# A helical minibinder against an ArsR-family regulator

A phenylalanine near the target's N terminus sits among three aromatic side chains of the starting binder, in a hydrophobic surface bordered by glutamates and lysines. The target is an ArsR-family regulatory protein from Methanolobus halotolerans, possibly one domain of it, and the binder is a 79-residue minibinder with three helices. Every structure and effect described here is a model's prediction, plausible but untested by experiment.

Target sequence: MLQLKPGGETLKNKSLMEVLFESEVRTESLILLKEKSKDMRTLSTQLGVQEQTLSPHLKLLQDYHLIGNHSDTYELTTIGMLLVEKFASLIDILDKAESRETMQVIQVTAKCLLQE

Starting binder: SASRSERKEELIREAKRLLREGIRRFLERFEEALDGSPEEARKAGRRLFYAIRFYQATVEFMKESDDEELLELLVNLLQ

The predicted pose of the binder on its target:
Amino acid sequence: MLQLKPGGETLKNKSLMEVLFESEVRTESLILLKEKSKDMRTLSTQLGVQEQTLSPHLKLLQDYHLIGNHSDTYELTTIGMLLVEKFASLIDILDKAESRETMQVIQVTAKCLLQE
Amino acid sequence: SASRSERKEELIREAKRLLREGIRRFLERFEEALDGSPEEARKAGRRLFYAIRFYQATVEFMKESDDEELLELLVNLLQ
Repeated sequence: MLQLKPGGETLKNKSLMEVLFESEVRTESLILLKEKSKDMRTLSTQLGVQEQTLSPHLKLLQDYHLIGNHSDTYELTTIGMLLVEKFASLIDILDKAESRETMQVIQVTAKCLLQE
Repeated sequence: SASRSERKEELIREAKRLLREGIRRFLERFEEALDGSPEEARKAGRRLFYAIRFYQATVEFMKESDDEELLELLVNLLQ
């Protein structure tokens, strides 16, 4: 799997973290697919985005093996489900993450992790 | 077993290295966003928070798992 992208250094512009968290469209797609498999139209409607906007995000999730596409229906893979189960509750926790104090704690925590 | 324990520790070290690289990028983006609108700062802070929690959960999961093939897959995905 690590070697799955020969020459991928030119095509691999994003880490897994960036794939998961750099786009709210991608993060929310994963959460919605935890509920059940869905086709493109259903996802597009629930996310409030056009299919043309959604399509490249789903392809990126598929390229990273987080979702599969079977008969135009998308579903989480085993690893996709594992990741979503671990992090789905985080969205509910952040209703107060907007405060300056919370952001400073987040920043300090990141700096501490980087020093380890 | 001792060989498996050594491989697991190696995979955890590599995962931590890769996860820290990701956190550094999200931290830089957050710090840059502080000079922008409050909305952009909030978005960058949420993303950084997710990255931090992802680091913590991934490392915890790897320490508790005995499934070496799954650990290899996770490290591959983190690249």

That phenylalanine is the target's Phe21, and the binder meets it with Phe26, Tyr50 and Phe54. Each mutant is built on the working design, the best one so far, and compared with it.

## The edges of the interface

The first mutation is p.Arg42Ile, in helix 2, where the arginine lies against the target's Glu98 and Met103. It is predicted to be neutral and is not kept. Isoleucine still touches Glu98 but loses Met103, a contact that seems to matter little here.

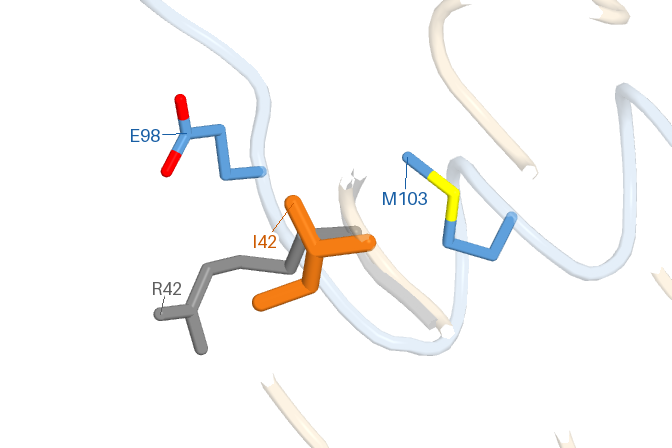
The p.Arg42Ile site beside Glu98 and Met103, with the old side chain gray, the new one orange and target residues blue. These views use one predicted model apiece and draw its polar contacts as dashes; the text goes by what most predictions agree on, which may be fewer bonds.

In helix 3, p.Leu77Phe replaces a leucine that rests on the target's Ile79. Predicted binding is unchanged, so leucine stays. The ring finds the same partner, and its extra bulk apparently adds nothing.

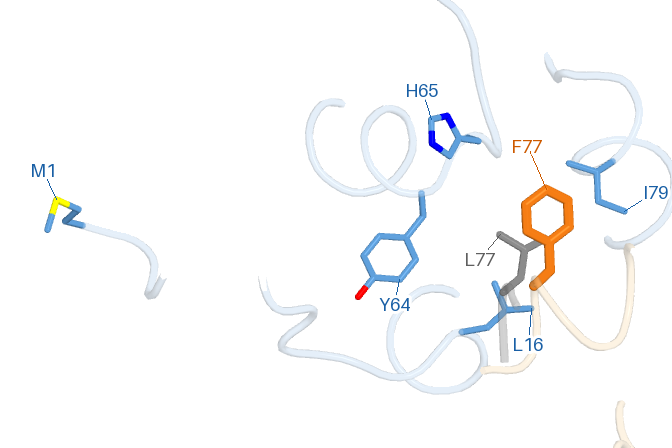
The p.Leu77Phe site with the target's Met1, Leu16, Tyr64, His65 and Ile79.

## Against the target's C-terminal helix

The binder's Phe30, in helix 1, leans on the target's Met103 and Gln107. The mutation p.Phe30Tyr is predicted to improve binding and enters the working design. Tyrosine keeps the same partners, so the contacts do not explain the gain, though a hydroxyl may suit this partly polar setting.

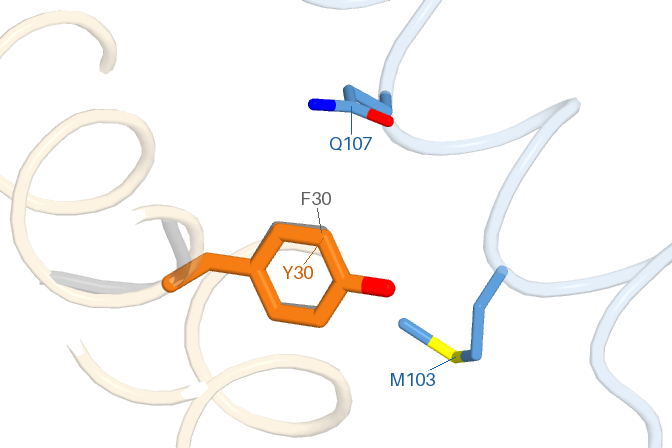
The p.Phe30Tyr site with the target's Met103 and Gln107.

Next door, p.Glu31Met removes a glutamate that hydrogen-bonds to the target's Gln107 and forms a salt bridge with Lys111. The computed effect is neutral, and glutamate is retained. Methionine gives up both polar interactions and simply lies against Gln107. Exposed polar pairs compete with water, which may be why packing can stand in for them.

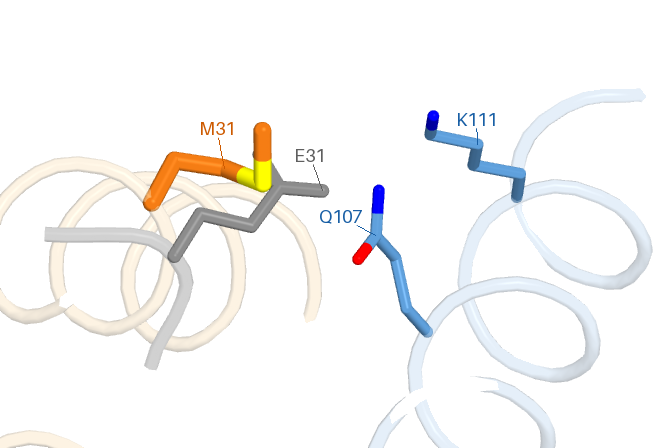
The p.Glu31Met site with the target's Gln107 and Lys111.

The double mutant p.Ile23Val/p.Phe61Glu alters two separate patches. In helix 1, Ile23 contacts the target's Ala110 and Leu114, while in helix 2, Phe61 contacts Leu82. The pair comes out ahead in the prediction, and both mutations are carried forward. Valine holds the same partners with a smaller side chain, and glutamate trades Leu82 for a salt bridge with the target's Lys86.

Helix 2 also adjusts: Tyr50 gains the target's Phe87 and Phe54 gains Lys86, while contacts from Leu48 to Ala110, Ile52 to Thr109 and Phe54 to Leu16 disappear. The salt bridge is an attractive explanation, but neither mutation is tested alone, so the credit cannot be divided.

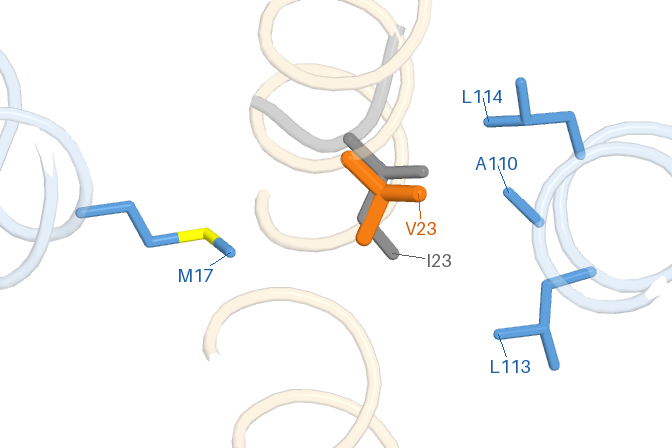
The p.Ile23Val site with the target's Met17, Ala110, Leu113 and Leu114.

With p.Ile52Val, a methyl group comes off a helix 2 residue that touches the target's Ile106, Ala110 and Leu113. This is computed to be favorable, and valine joins the working design. It keeps Ile106 and Ala110 and exchanges Leu113 for Thr109. The binder's Arg20 picks up Leu113, although Tyr30 loses Gln107 and other contacts shift. A shorter branch probably lets the helices settle together more comfortably.

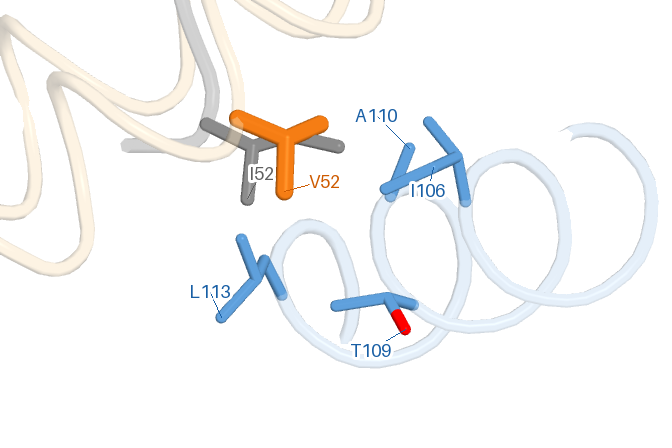
The p.Ile52Val site with the target's Ile106, Thr109, Ala110 and Leu113.

## The aromatic center

The binder's Tyr50, in helix 2, lies among the target's Phe21, Thr27, Phe87 and Leu94. Replacing it, in p.Tyr50Arg, is predicted to be deleterious, and tyrosine stays. Arginine touches Phe21 and Ile91 and makes salt bridges with Glu28 and Asp95, but it abandons Thr27, Phe87 and Leu94. The binder's Phe54 and Ala57 also lose Lys86. The new charge pairs apparently cannot repay the loss of a broad ring in a largely hydrophobic pocket.

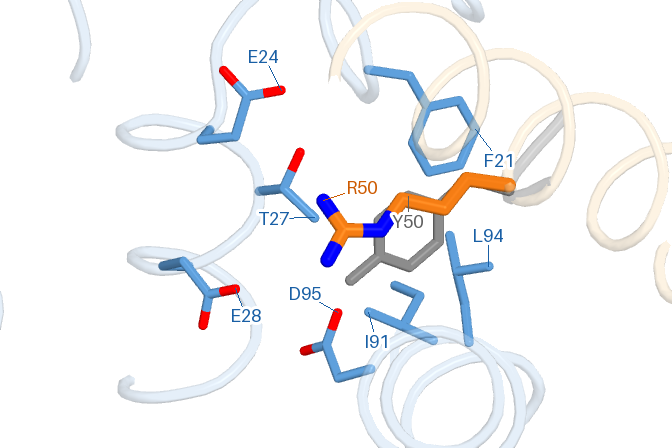
The p.Tyr50Arg site with target residues including Phe21, Thr27, Glu28, Leu94 and Asp95.

## Helix 1 and the binder's tail

In p.Val23Leu/p.Gln79His, the valine facing the target's Ala110 and Leu114 is enlarged, and the binder's last residue, which now has no stable target contact, is swapped. Predicted binding is reduced, and both mutations are dropped. Leucine adds Leu113 to its partners, histidine makes no lasting contact, and the binder's Thr58 loses Lys86. Crowding at position 23 is a reasonable suspect, but the pair does not isolate it.

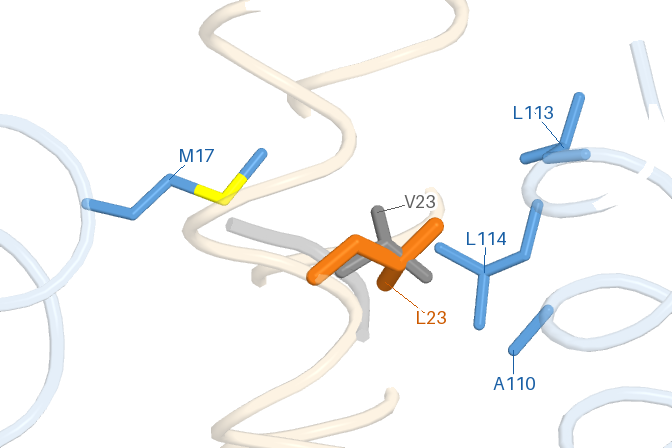
The p.Val23Leu site with the target's Met17, Ala110, Leu113 and Leu114.

The charge reversal p.Arg17Glu falls on a helix 1 residue with no persistent partner on the target. The prediction shows no real difference, and arginine remains. Glutamate makes no stable contact either, as expected for a position outside the interface.

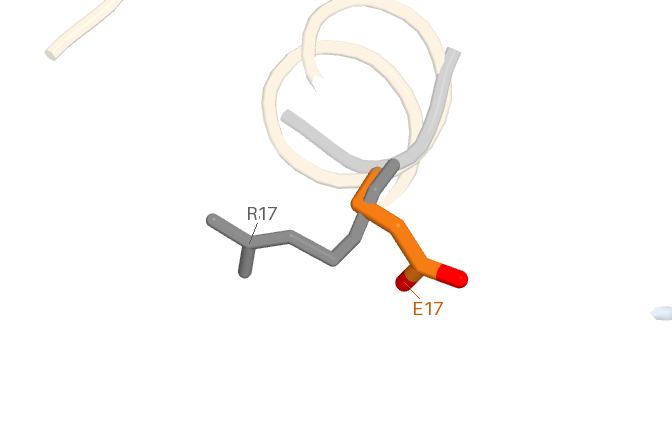
The p.Arg17Glu site, with no target residue near enough to draw.

## The far end of helix 2 and its neighbors

The mutation p.Thr58Ile replaces a threonine that rests against the target's Lys86. It is predicted to be beneficial and is adopted. Isoleucine only grazes Leu83 and Lys86, so its own contacts hardly account for the result. Elsewhere, the binder's Phe26 gains Glu18, and Arg46 gains Leu94 and a salt bridge with Asp95, while Phe49 loses Ala97. The benefit may be indirect, since isoleucine suits a helix better than threonine and could steady this segment.

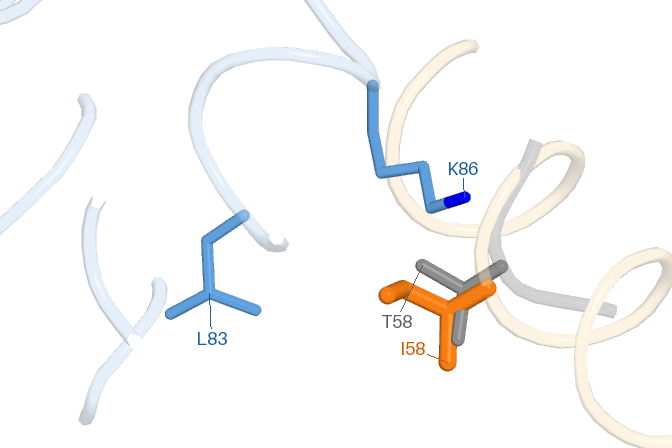
The p.Thr58Ile site with the target's Leu83 and Lys86.

Nearby, p.Gln56Leu changes a glutamine that just brushes the target's Thr109. This mutant comes out behind in the prediction and is set aside. Leucine makes only a glancing contact with Leu113, and the binder's Phe26 loses Glu18. The cause is unclear, though this marginal position may prefer a polar side chain.

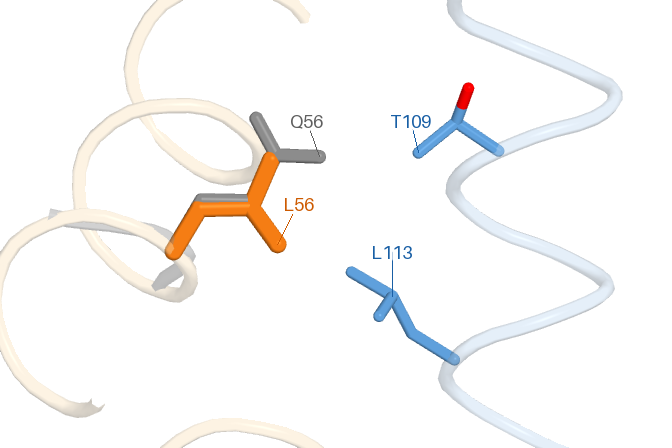
The p.Gln56Leu site with the target's Thr109 and Leu113.

## Around the target's C terminus

The mutant p.Arg20Gln/p.Gln56Leu combines that leucine with a change in helix 1, where Arg20 lies across the target's Leu113 and Leu114. The combination is computed to be unfavorable and is discarded. Gln20 keeps Leu114 and hydrogen-bonds to the backbone of Leu113 and Glu116. Leu56 now packs against Leu113, and the binder's Lys16 pairs with Glu116. However, Phe26 again loses Glu18, and Phe49 and Tyr50 lose the target's Leu90. Gains at the edge may be coming at the center's expense.

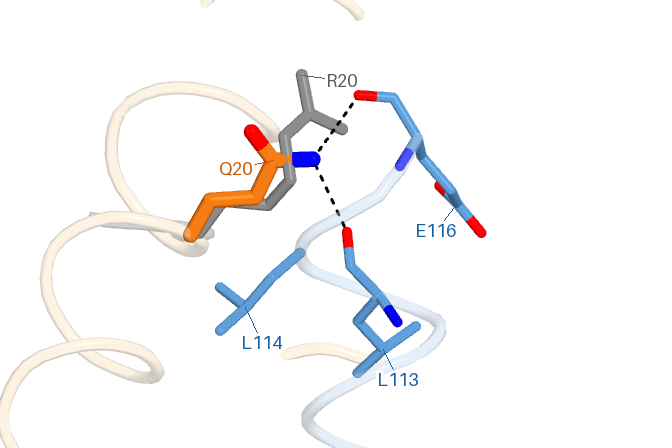
The p.Arg20Gln site in the double mutant, with the target's Leu113, Leu114 and Glu116.

Taken alone, p.Arg20Gln removes the same arginine from the target's Leu113 and Leu114 while leaving the binder's Gln56 in place. Predicted binding is about the same, so arginine stays. Glutamine makes the same backbone hydrogen bonds as before and still touches Leu114, apparently an even exchange. This points to Leu56 as the liability in the double mutant.

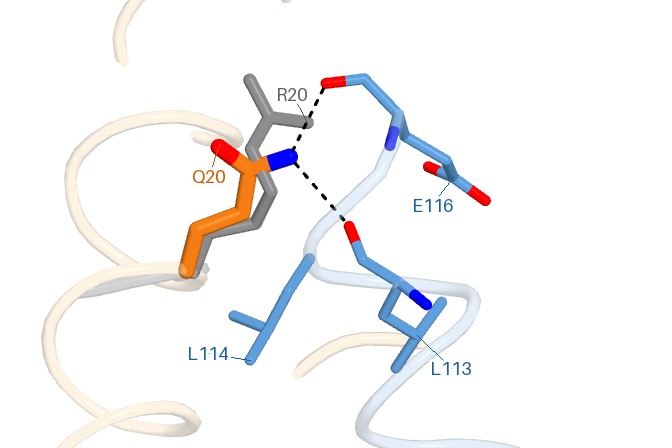
The p.Arg20Gln site in the single mutant, with the target's Leu113, Leu114 and Glu116.

## Peripheral side chains on all three helices

In p.Glu31Gln/p.Leu77Gly, the binder gives up the glutamate that engages the target's Gln107 and Lys111, along with the leucine resting on Ile79. The pair is predicted to impair binding and is not kept. Glutamine barely reaches the old partners, glycine only skims the target's Leu16, and the binder's Leu27 loses Lys111. Methionine was tolerated at position 31 in an earlier background, so lost charge alone is a weak explanation. Glycine may loosen helix 3, although its effect is not isolated.

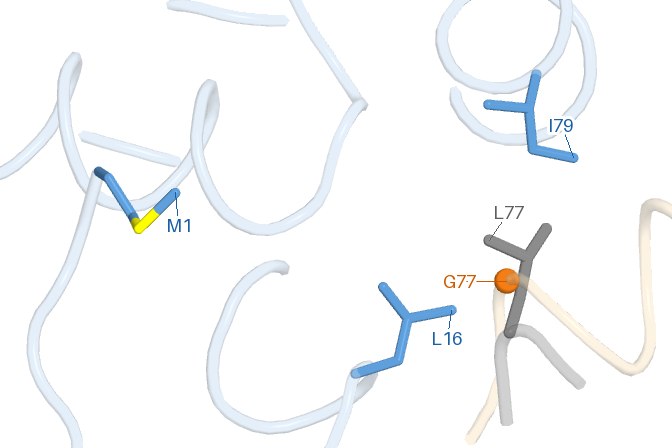
The p.Leu77Gly site with the target's Met1, Leu16 and Ile79.

The mutation p.Leu77Ala shortens that same leucine on the target's Ile79, with Glu31 intact. It is predicted to be neutral, and the working design stands. Alanine still touches Ile79. The binder's Leu27 loses Lys111 here too, so that loss is unlikely to explain the preceding result. With phenylalanine, leucine and alanine all tolerated, size seems to matter little at position 77, provided perhaps that the helix holds.

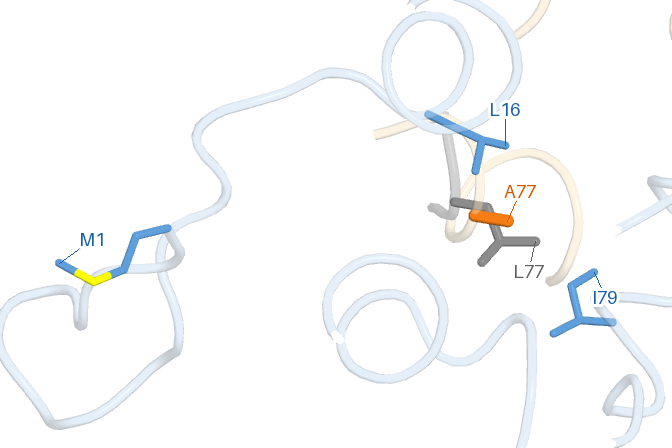
The p.Leu77Ala site with the target's Met1, Leu16 and Ile79.

In helix 2, p.Arg53Gly strips away a side chain that lies on the target's Leu90. The mutant comes out level in the prediction and is not adopted. Glycine scarcely touches Leu90, and other contacts rearrange: the binder's Tyr50 exchanges Thr27 and Phe87 for Ile91, while Phe54 gains Leu16. The arginine seems dispensable, and glycine is evidently not costly in every helical position.

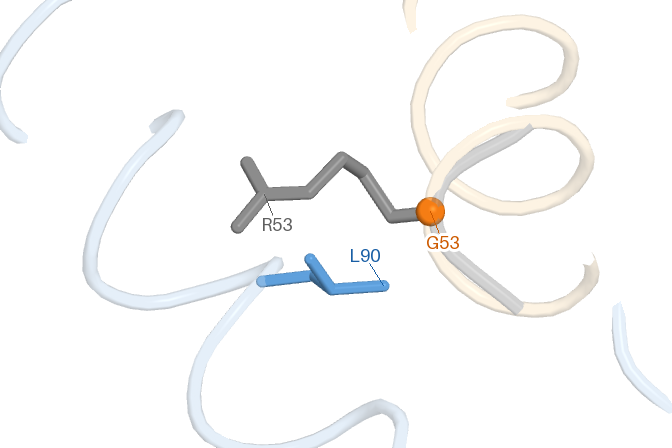
The p.Arg53Gly site with the target's Leu90.

## What this surface asks of a binder

The best design carries p.Ile23Val/p.Phe30Tyr/p.Ile52Val/p.Thr58Ile/p.Phe61Glu. Its predicted binding is greatly improved over the start, and its interface is modelled with confidence.

Final binder: SASRSERKEELIREAKRLLREGVRRFLERYEEALDGSPEEARKAGRRLFYAVRFYQAIVEEMKESDDEELLELLVNLLQ

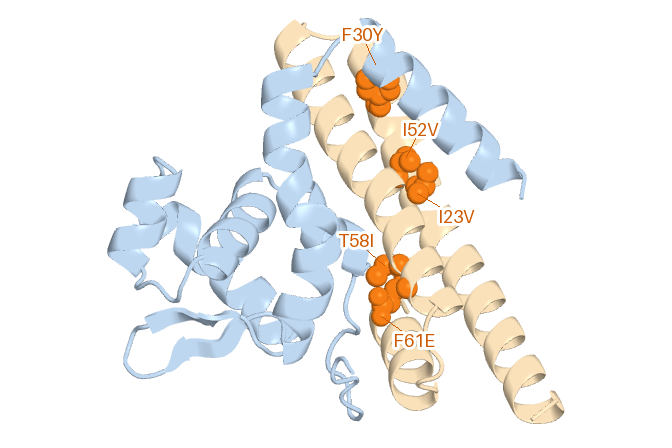
The final complex, with the target pale blue, the binder pale orange and the side chains that differ from the start as orange spheres.

The predictions favor an aromatic center, with the binder's Phe26, Tyr50 and Phe54 around the target's Phe21, and Phe49 on Leu90, Leu94 and Ile106. Of these, only Tyr50 is tested, and its ring is preferred to arginine. Facing the target's Ala110, the predictions favor compact hydrophobic residues: valine at binder position 52 and, less certainly, at 23. Tyrosine is preferred at 30, against Met103, and isoleucine at 58, near Leu83 and Lys86.

Around the rim, the best model matches charges, pairing the binder's Glu61 with Lys86, Glu31 with Lys111, and arginines 29, 42, 46 and 47 with the target's acidic residues. Glu61 is supported only together with Val23, while positions 17, 20, 31, 42, 53 and 77 each tolerate at least one substitution.

The predictions argue against trading the ring at position 50 for salt bridges and against leucine at 56. With less certainty, because each comes with a second mutation, they also discourage leucine at 23 and glycine at 77.